# Shaping a nanobody against GrlR

The target is GrlR from Propionispira, a negative regulator of type III secretion. The sequence used here may be a single domain of the protein.

Target sequence: MEKSLWSVDFHSHDLSFGSGIVAFIENTVVGGDLSFYYVGTYSEKNDELSATVTITQFSPGISVFGQLKECTVIITGKRENSKISFSGYVDQHPELEVVAYMEKLTNI

Starting nanobody: QVQLVESGGGLVQAGGSLRLSCAASGRTFGLQLGGWFRQAPGKEREFVAVVTWSGGYTDYAHSVKGRFTISRDNAKNTVYLQMNSLKPEDTAVYYCAVLRRNDYGGNEEYWGQGTQVTVSS

The site on the target has three parts: a strand and loop from Ser12 to Ser19, a loop from Gly61 to Leu68, and a patch formed by His93, Glu95 and Leu96. Every structure and binding effect described here comes from computation, not experiment.

Residues are numbered sequentially along each chain, without an antibody numbering scheme. All replacements are in the nanobody, whose binding loops are CDR1, CDR2 and CDR3. Each trial is compared with the reference, meaning the best design so far, which at first is the starting nanobody.

## Trial 1: lysine in place of Gln32, serine in place of Gly56, glutamate in place of Arg101

Q: Does predicted binding get worse or better with these replacements?

A: Most likely neither, so the reference stays. In CDR1, Gln32 rests against target Leu15, whereas lysine only grazes Leu15 and Ser16. In CDR2, Ser56 brushes target His13, where glycine has no lasting contact. In CDR3, glutamate gives up Arg101's contact with target Ser16. These effects may be small, or may cancel.

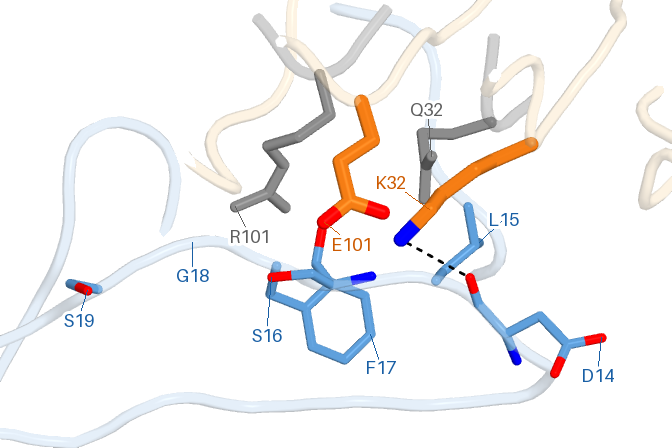
Lysine in place of Gln32 and glutamate in place of Arg101 beside target Leu15 and Ser16, with old side chains gray, new ones orange and target residues blue. The close-ups each come from a single predicted structure, whose polar contacts are dashed; some don't hold up in repeat predictions, and the text doesn't count them.

## Trial 2: valine in place of Gly35, histidine in place of Ala97, tyrosine in place of Leu99

Q: Is this set expected to enhance or reduce affinity?

A: It is expected to reduce it sharply, and is dropped. Ala97 and Leu99 in CDR3 lie against target Ile62, which Gly35 in CDR1 just reaches. The variant has no reliable modelled pose. Three larger side chains may crowd the space that receives the isoleucine, though none can be blamed individually.

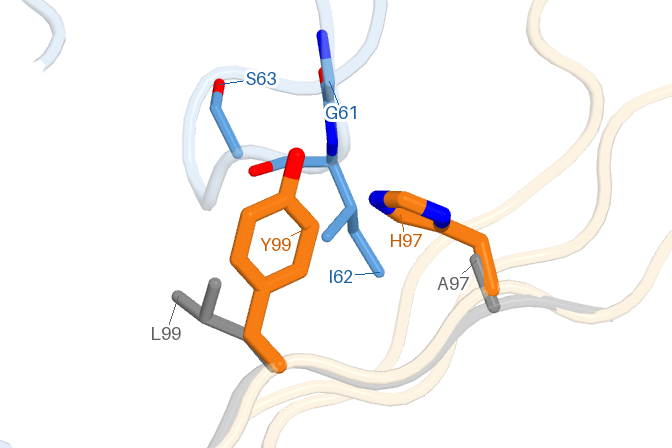
Tyrosine in place of Leu99 and histidine in place of Ala97, overlaid on the earlier design's pose near target Gly61, Ile62 and Ser63.

## Trial 3: leucine in place of Glu109

Q: Does this variant retain less predicted affinity than the reference?

A: Yes, far less, so glutamate stays. Glu109 in CDR3 lies against target Gly61 and Ile62 and hydrogen-bonds to the Ile62 backbone. With leucine, the nanobody cannot be placed with confidence. Leucine's side chain cannot hydrogen-bond, which suggests that this position needs a polar group even beside a hydrophobic target residue.

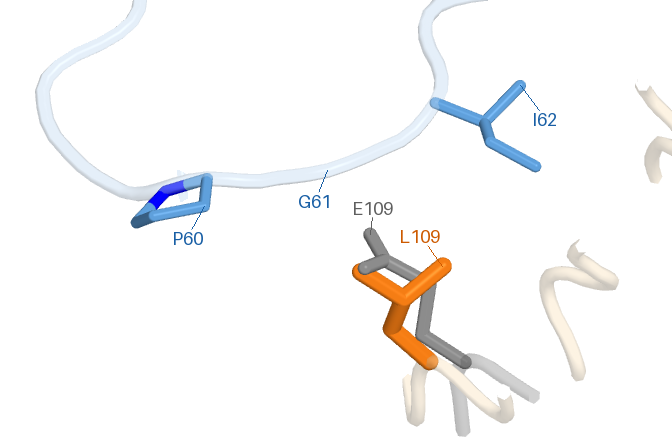
Leucine in place of Glu109, with target Pro60, Gly61 and Ile62.

## Trial 4: tyrosine in place of Thr52

Q: True or false: this replacement changes predicted binding very little.

A: False; predicted binding improves, and the variant becomes the reference. Thr52 in CDR2 hardly reaches target Leu15 and Val64. Tyrosine meets target His13, Phe17 and Leu96 and hydrogen-bonds to the Val64 backbone. Its ring probably fills a largely hydrophobic space while its hydroxyl finds a polar partner.

Nearby, the nanobody's Ser54 gains contact with target Leu15 and a bond to the His13 backbone. Gln32 shifts from target Leu15 to Phe17, and Leu33 loses touch with target Ile62 and Ser63.

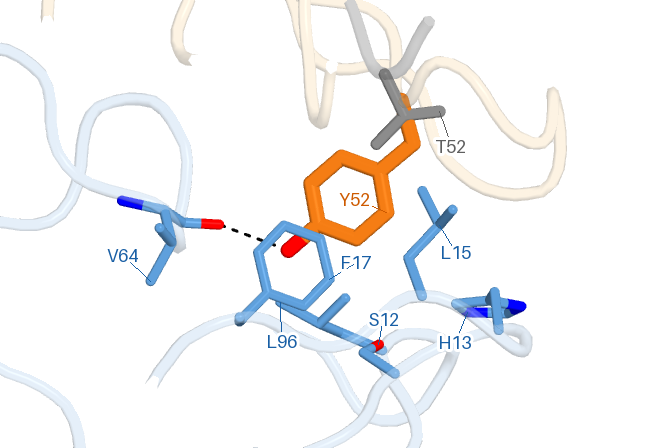
Tyrosine in place of Thr52, among target His13, Leu15, Phe17, Val64 and Leu96.

## Trial 5: glutamine in place of Gly56

Q: Would glutamine here be predicted to help or hurt the interaction?

A: Neither, really, and glycine is kept. Glutamine turns a glancing contact with target His13 into a fuller one. However, the nanobody's Ser54 loses its bond to the His13 backbone, and Arg101 loses target Gly18 and Ser19. The losses may offset the gain.

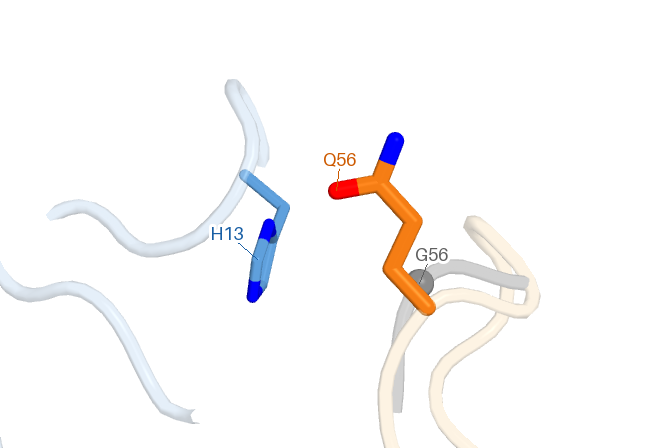
Glutamine in place of Gly56, beside target His13.

## Trial 6: phenylalanine in place of Tyr57

Q: Can you tell me whether predicted binding gets worse or better with phenylalanine?

A: Better, most likely, and it is carried forward. Tyr57 in CDR2 sits against target Glu95 and Leu96; phenylalanine also reaches Phe65 and His93. Removing the hydroxyl may let the ring settle more closely into this patch.

The nanobody's Phe47 and Asp59 gain contact with target Gly66, and Asp59 moves its hydrogen bond to the backbone of target Gln67. Tyr52 and Ser54 lose their contacts with target His13.

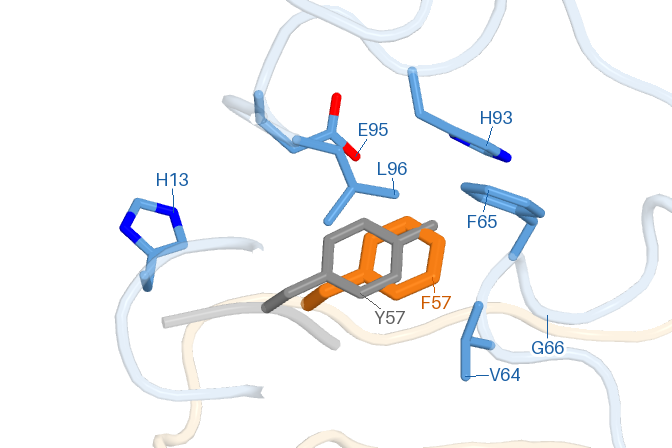
Phenylalanine in place of Tyr57, with target Phe65, His93, Glu95 and Leu96.

## Trial 7: asparagine in place of Tyr52, aspartate in place of Gly56, leucine in place of Ala97

Q: Are these replacements expected to be affinity-enhancing or affinity-reducing?

A: Strongly reducing, by prediction, so they are discarded. Tyr52 contacts target Leu15, Phe17, Val64 and Leu96, while Gly56 has no stable partner and Ala97 grazes target Ile62. No dependable pose emerges for the variant. Losing the ring is a plausible cause, but the added charge or bulk could also contribute.

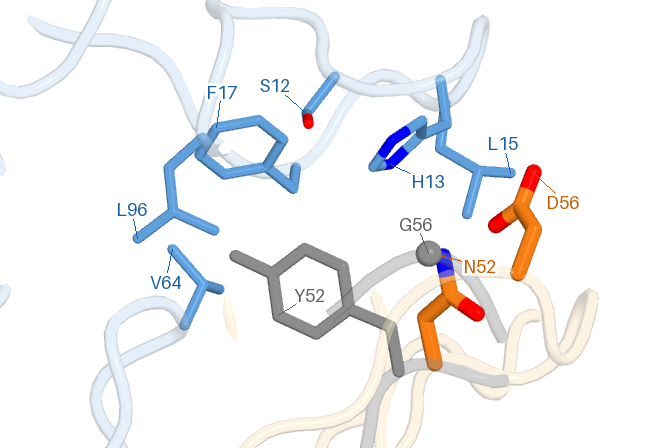
Asparagine in place of Tyr52 and aspartate in place of Gly56, with target His13, Leu15, Phe17, Val64 and Leu96.

## Trial 8: methionine in place of Gln32, glycine in place of Leu33, serine in place of Gly106

Q: Is this variant predicted to retain less affinity than the reference?

A: Yes, much less, and it is set aside. In the reference, Gln32 touches target Leu15 and bonds to the Ser16 backbone, Leu33 covers target Val64, and Gly106 has no regular contact. The variant's placement is uncertain. It removes both a hydrogen-bonding group and hydrophobic cover from CDR1, and either loss might matter.

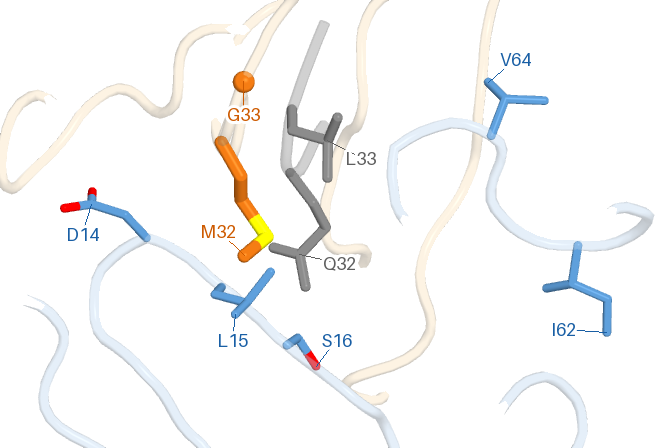
Methionine in place of Gln32 and glycine in place of Leu33, near target Leu15, Ser16 and Val64.

## Trial 9: leucine in place of Gly105

Q: True or false: leucine here makes little difference to predicted binding.

A: False; predicted binding deteriorates badly, so glycine remains. Gly105 in CDR3 forms a backbone-to-backbone hydrogen bond with target Ser19, whereas the leucine variant finds no convincing pose. Glycine permits close approaches and unusual backbone angles, and this bond may depend on that freedom.

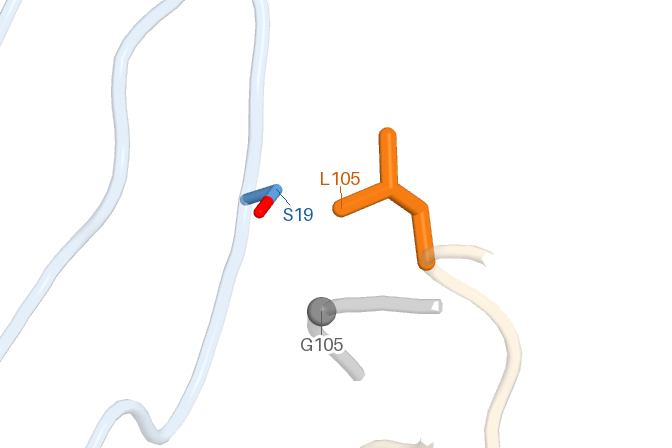
Leucine in place of Gly105, beside target Ser19.

## Trial 10: asparagine in place of Tyr52, tyrosine in place of Phe57, asparagine in place of Gly105

Q: Would this combination help or hurt the modelled interaction?

A: Hurt, by a wide margin, and the reference stands. The variant has no trustworthy pose. It removes the ring lying against target Phe17 and Leu96, restores the less favored hydroxyl at position 57, and adds a side chain opposite target Ser19. Earlier trials make each a suspect, but this one cannot separate them.

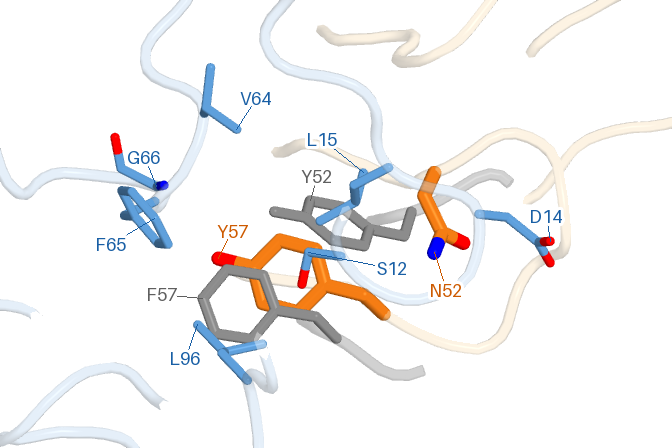
Tyrosine in place of Phe57 and asparagine in place of Tyr52, with target Leu15, Val64, Phe65 and Leu96.

## Trial 11: tryptophan in place of Phe57

Q: Does predicted binding get worse or better with tryptophan here?

A: Most likely neither, so phenylalanine stays in the reference. Tryptophan keeps the contacts with target Phe65, His93, Glu95 and Leu96, adds Gly66, and hydrogen-bonds to Glu95. The patch appears to have room for a larger ring, but the contacts do not explain why this brings no gain.

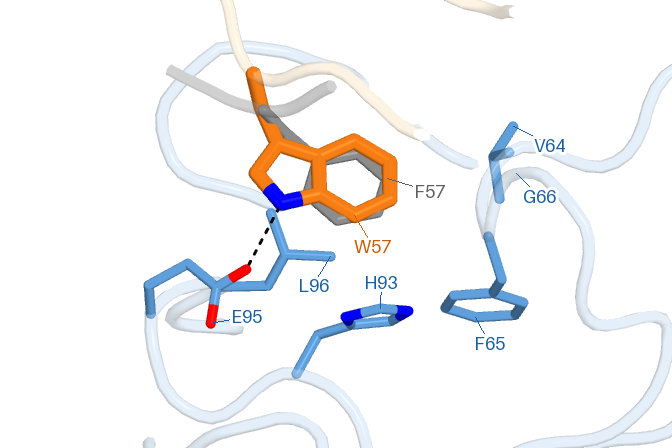
Tryptophan in place of Phe57, with target Phe65, Gly66, His93, Glu95 and Leu96.

## Trial 12: threonine in place of Gln32

Q: Is threonine expected to enhance or reduce affinity?

A: It is expected to enhance it, and joins the reference. Glutamine's contact with target Leu15 and its bond to the Ser16 backbone give way to threonine resting on target Phe17. The nanobody's Tyr52 and Ser54 regain target His13 and Asn107 bonds to the Phe17 backbone, although Tyr52 loses its packing with target Val64. A compact side chain may let the surrounding loops fit the strand better.

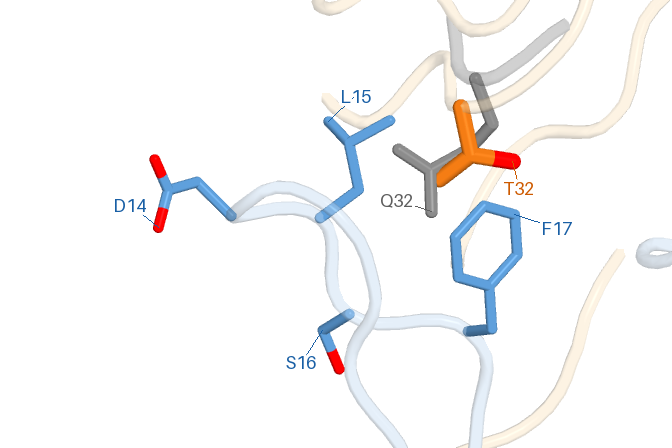
Threonine in place of Gln32, beside target Leu15, Ser16 and Phe17.

## Trial 13: threonine in place of Ser54

Q: Does this variant retain less predicted affinity than the reference?

A: Yes, it retains less, so serine is kept. Both side chains touch target Leu15, and both residues bond to the target His13 backbone. The contact lost is elsewhere, between the nanobody's Phe57 and target Phe65. The extra methyl group may nudge CDR2 out of position.

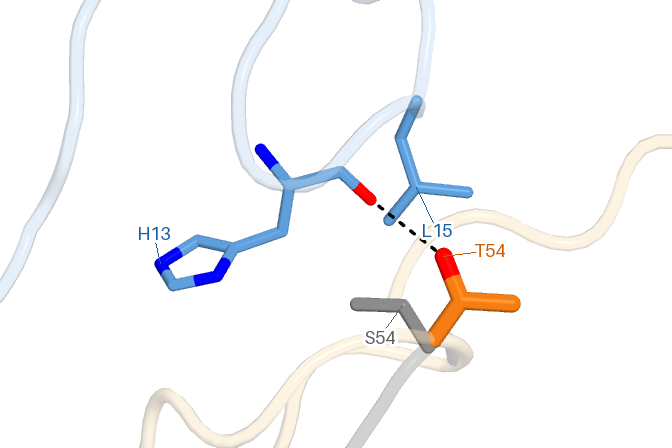
Threonine in place of Ser54, with target His13 and Leu15.

## Trial 14: valine in place of Tyr52

Q: True or false: valine here leaves predicted binding almost unchanged.

A: False; predicted binding falls steeply, and tyrosine stays. Valine keeps only target Phe17, giving up His13, Leu15, Leu96 and the bond to the Val64 backbone. The nanobody's Leu33 and Phe57 pick up other contacts, but Phe57 loses target Phe65 and Asp59 loses target Gly66 and Gln67. Hydrophobicity without tyrosine's reach and hydroxyl seems insufficient.

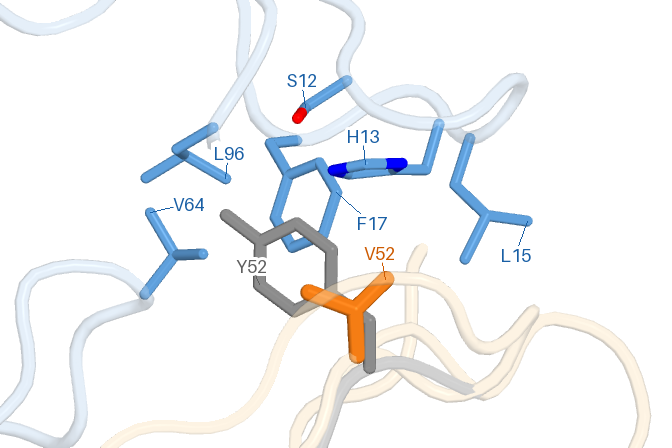
Valine in place of Tyr52, among target His13, Leu15, Phe17, Val64 and Leu96.

## Trial 15: tryptophan in place of Tyr52

Q: Would this replacement help or hurt, according to the predictions?

A: Hurt, and severely, so it is not adopted. Tryptophan keeps target Phe17, Leu96 and the Val64 backbone bond, but trades His13 and Leu15 for Ser12. The nanobody's Ser54, Phe57 and Asp59 lose contacts with target His13, Glu95 and Gly66 respectively, while Arg101 gains a bond to target Ser19. The wider ring probably displaces its CDR2 neighbors.

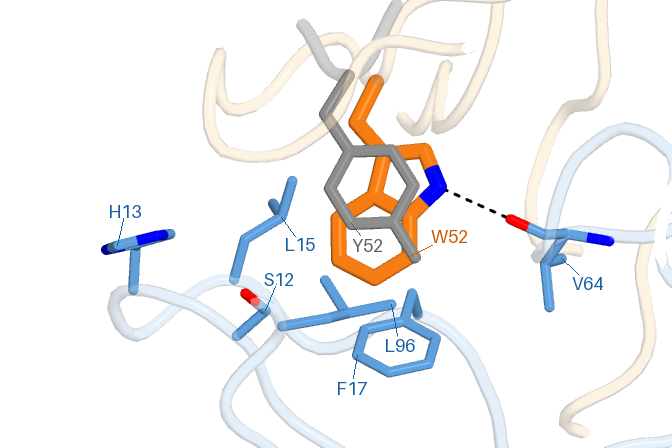
Tryptophan in place of Tyr52, among target Ser12, His13, Leu15, Phe17, Val64 and Leu96.

## Trial 16: glutamate in place of Ser54

Q: Is binding predicted to get worse or better with glutamate here?

A: Much worse, most likely, so the reference is unchanged. Serine fits against target Leu15 and the His13 backbone, while the glutamate variant cannot be positioned reliably. Together with the threonine result, this suggests limited room. Negative charge near target Asp14 may add to the problem.

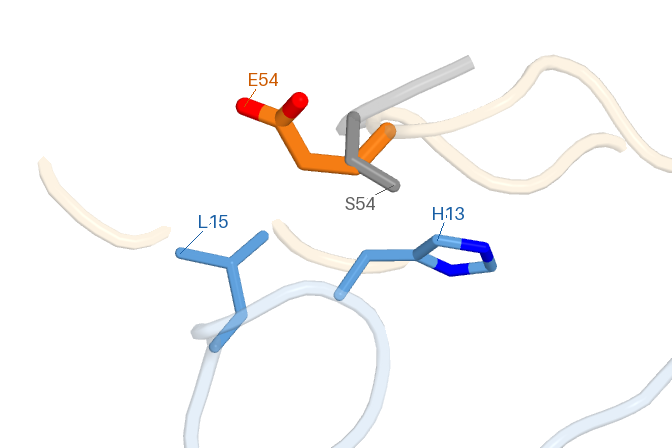
Glutamate in place of Ser54, with target His13 and Leu15.

## Trial 17: tryptophan in place of Phe57, lysine in place of Arg101, leucine in place of Asn107

Q: Is this set expected to be affinity-enhancing or affinity-reducing?

A: It is expected to be enhancing, and all three are carried forward. Trp57 again adds target Gly66 and a bond to Glu95. Lys101 still touches target Ser16, but lacks arginine's hydrogen bond there, its Gly18 contact and its salt bridge with target Asp9. Leu107 lies against target Phe17, where asparagine bonds to the backbone. The nanobody's Glu109 loses target Gly61.

Hydrophobic cover for Phe17 may outweigh the lost polar bonds. Tryptophan alone makes little predicted difference on an earlier reference, which hints at a role for the CDR3 replacements without isolating either.

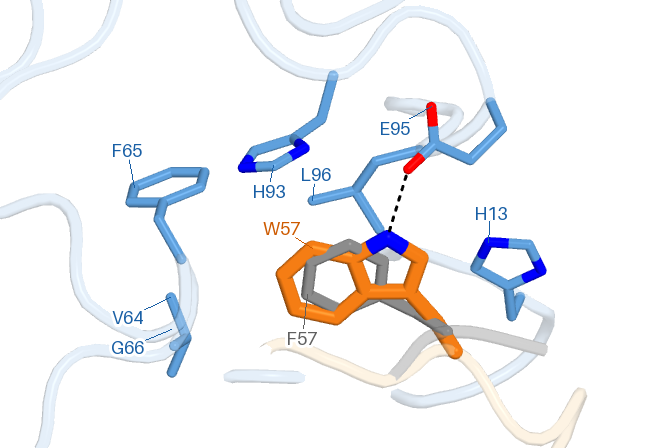
Tryptophan in place of Phe57, beside target Phe65, Gly66, His93, Glu95 and Leu96.

## Trial 18: proline in place of Leu99

Q: Does the proline variant retain less predicted affinity than the reference?

A: Yes, far less, and leucine stays. Leu99 presses against target Ile62, whereas proline yields no credible pose. Proline has a shorter reach, lacks a backbone NH and restricts the chain, so it may both uncover the isoleucine and distort the base of CDR3.

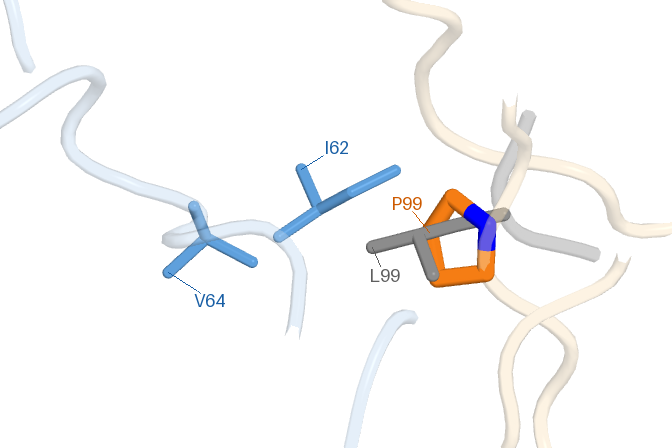
Proline in place of Leu99, near target Ile62 and Val64.

## Trial 19: threonine in place of Asp59

Q: True or false: this replacement has little effect on predicted binding.

A: False; predicted binding deteriorates greatly, and aspartate is retained. Asp59 in CDR2 lies against target Gly66 and bonds to the Gln67 backbone. With threonine, no pose is well supported. A carboxylate is a good acceptor for a backbone NH, and threonine's branched, neutral side chain may be unable to reproduce that arrangement.

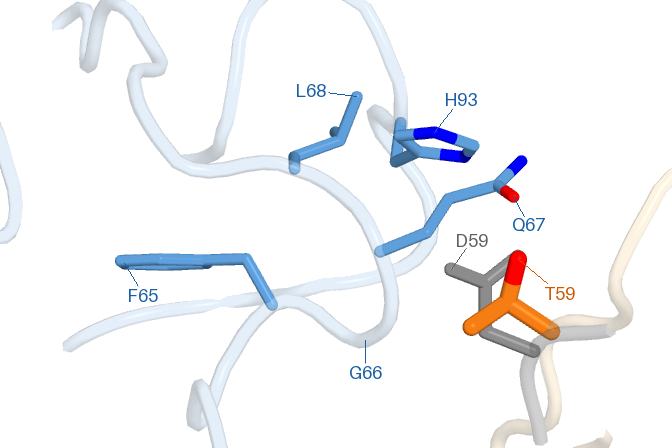
Threonine in place of Asp59, with target Phe65, Gly66, Gln67, Leu68 and His93.

## The resulting design

The best design overall comes from trial 17. Its predicted binding is far better than that of the start, and its interface is modelled with confidence. It carries threonine in place of Gln32, tyrosine in place of Thr52, tryptophan in place of Tyr57, lysine in place of Arg101 and leucine in place of Asn107.

Final nanobody: QVQLVESGGGLVQAGGSLRLSCAASGRTFGLTLGGWFRQAPGKEREFVAVVYWSGGWTDYAHSVKGRFTISRDNAKNTVYLQMNSLKPEDTAVYYCAVLRKNDYGGLEEYWGQGTQVTVSS

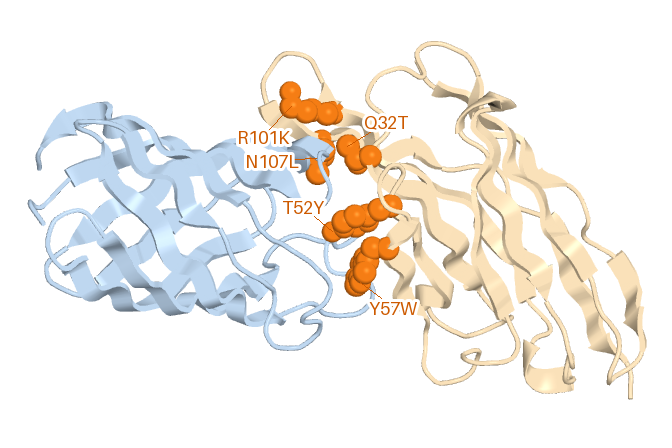
The whole final complex, with the target pale blue, the nanobody pale orange and side chains that differ from the start as orange spheres.

## What GrlR wants from a binder

The predictions favor closely fitted hydrophobic cover. Target Phe17 is met by the nanobody's Thr32, Tyr52 and Leu107. Tyrosine is the best residue tried at position 52, where both smaller and larger side chains fare worse. Target Ile62 sits against the nanobody's Phe37, Leu99 and Trp111, and target Val64 against Leu33. The target patch of Phe65, His93, Glu95 and Leu96 suits phenylalanine or tryptophan at position 57.

They also favor hydrogen bonds to the target's backbone: from the nanobody's Tyr52 to Val64, Ser54 to His13, Asp59 to Gln67, Gly105 to Ser19 and Glu109 to Ile62. Position 54 appears to need a small polar side chain, position 105 none at all, and positions 59 and 109 a well-placed acceptor such as a carboxylate.

The predictions argue against proline at position 99, enlarging several residues around target Ile62 at once, and exchanging those backbone-bonding residues for bulkier or purely hydrophobic ones. Added contacts alone, as with glutamine at position 56, need not improve predicted binding.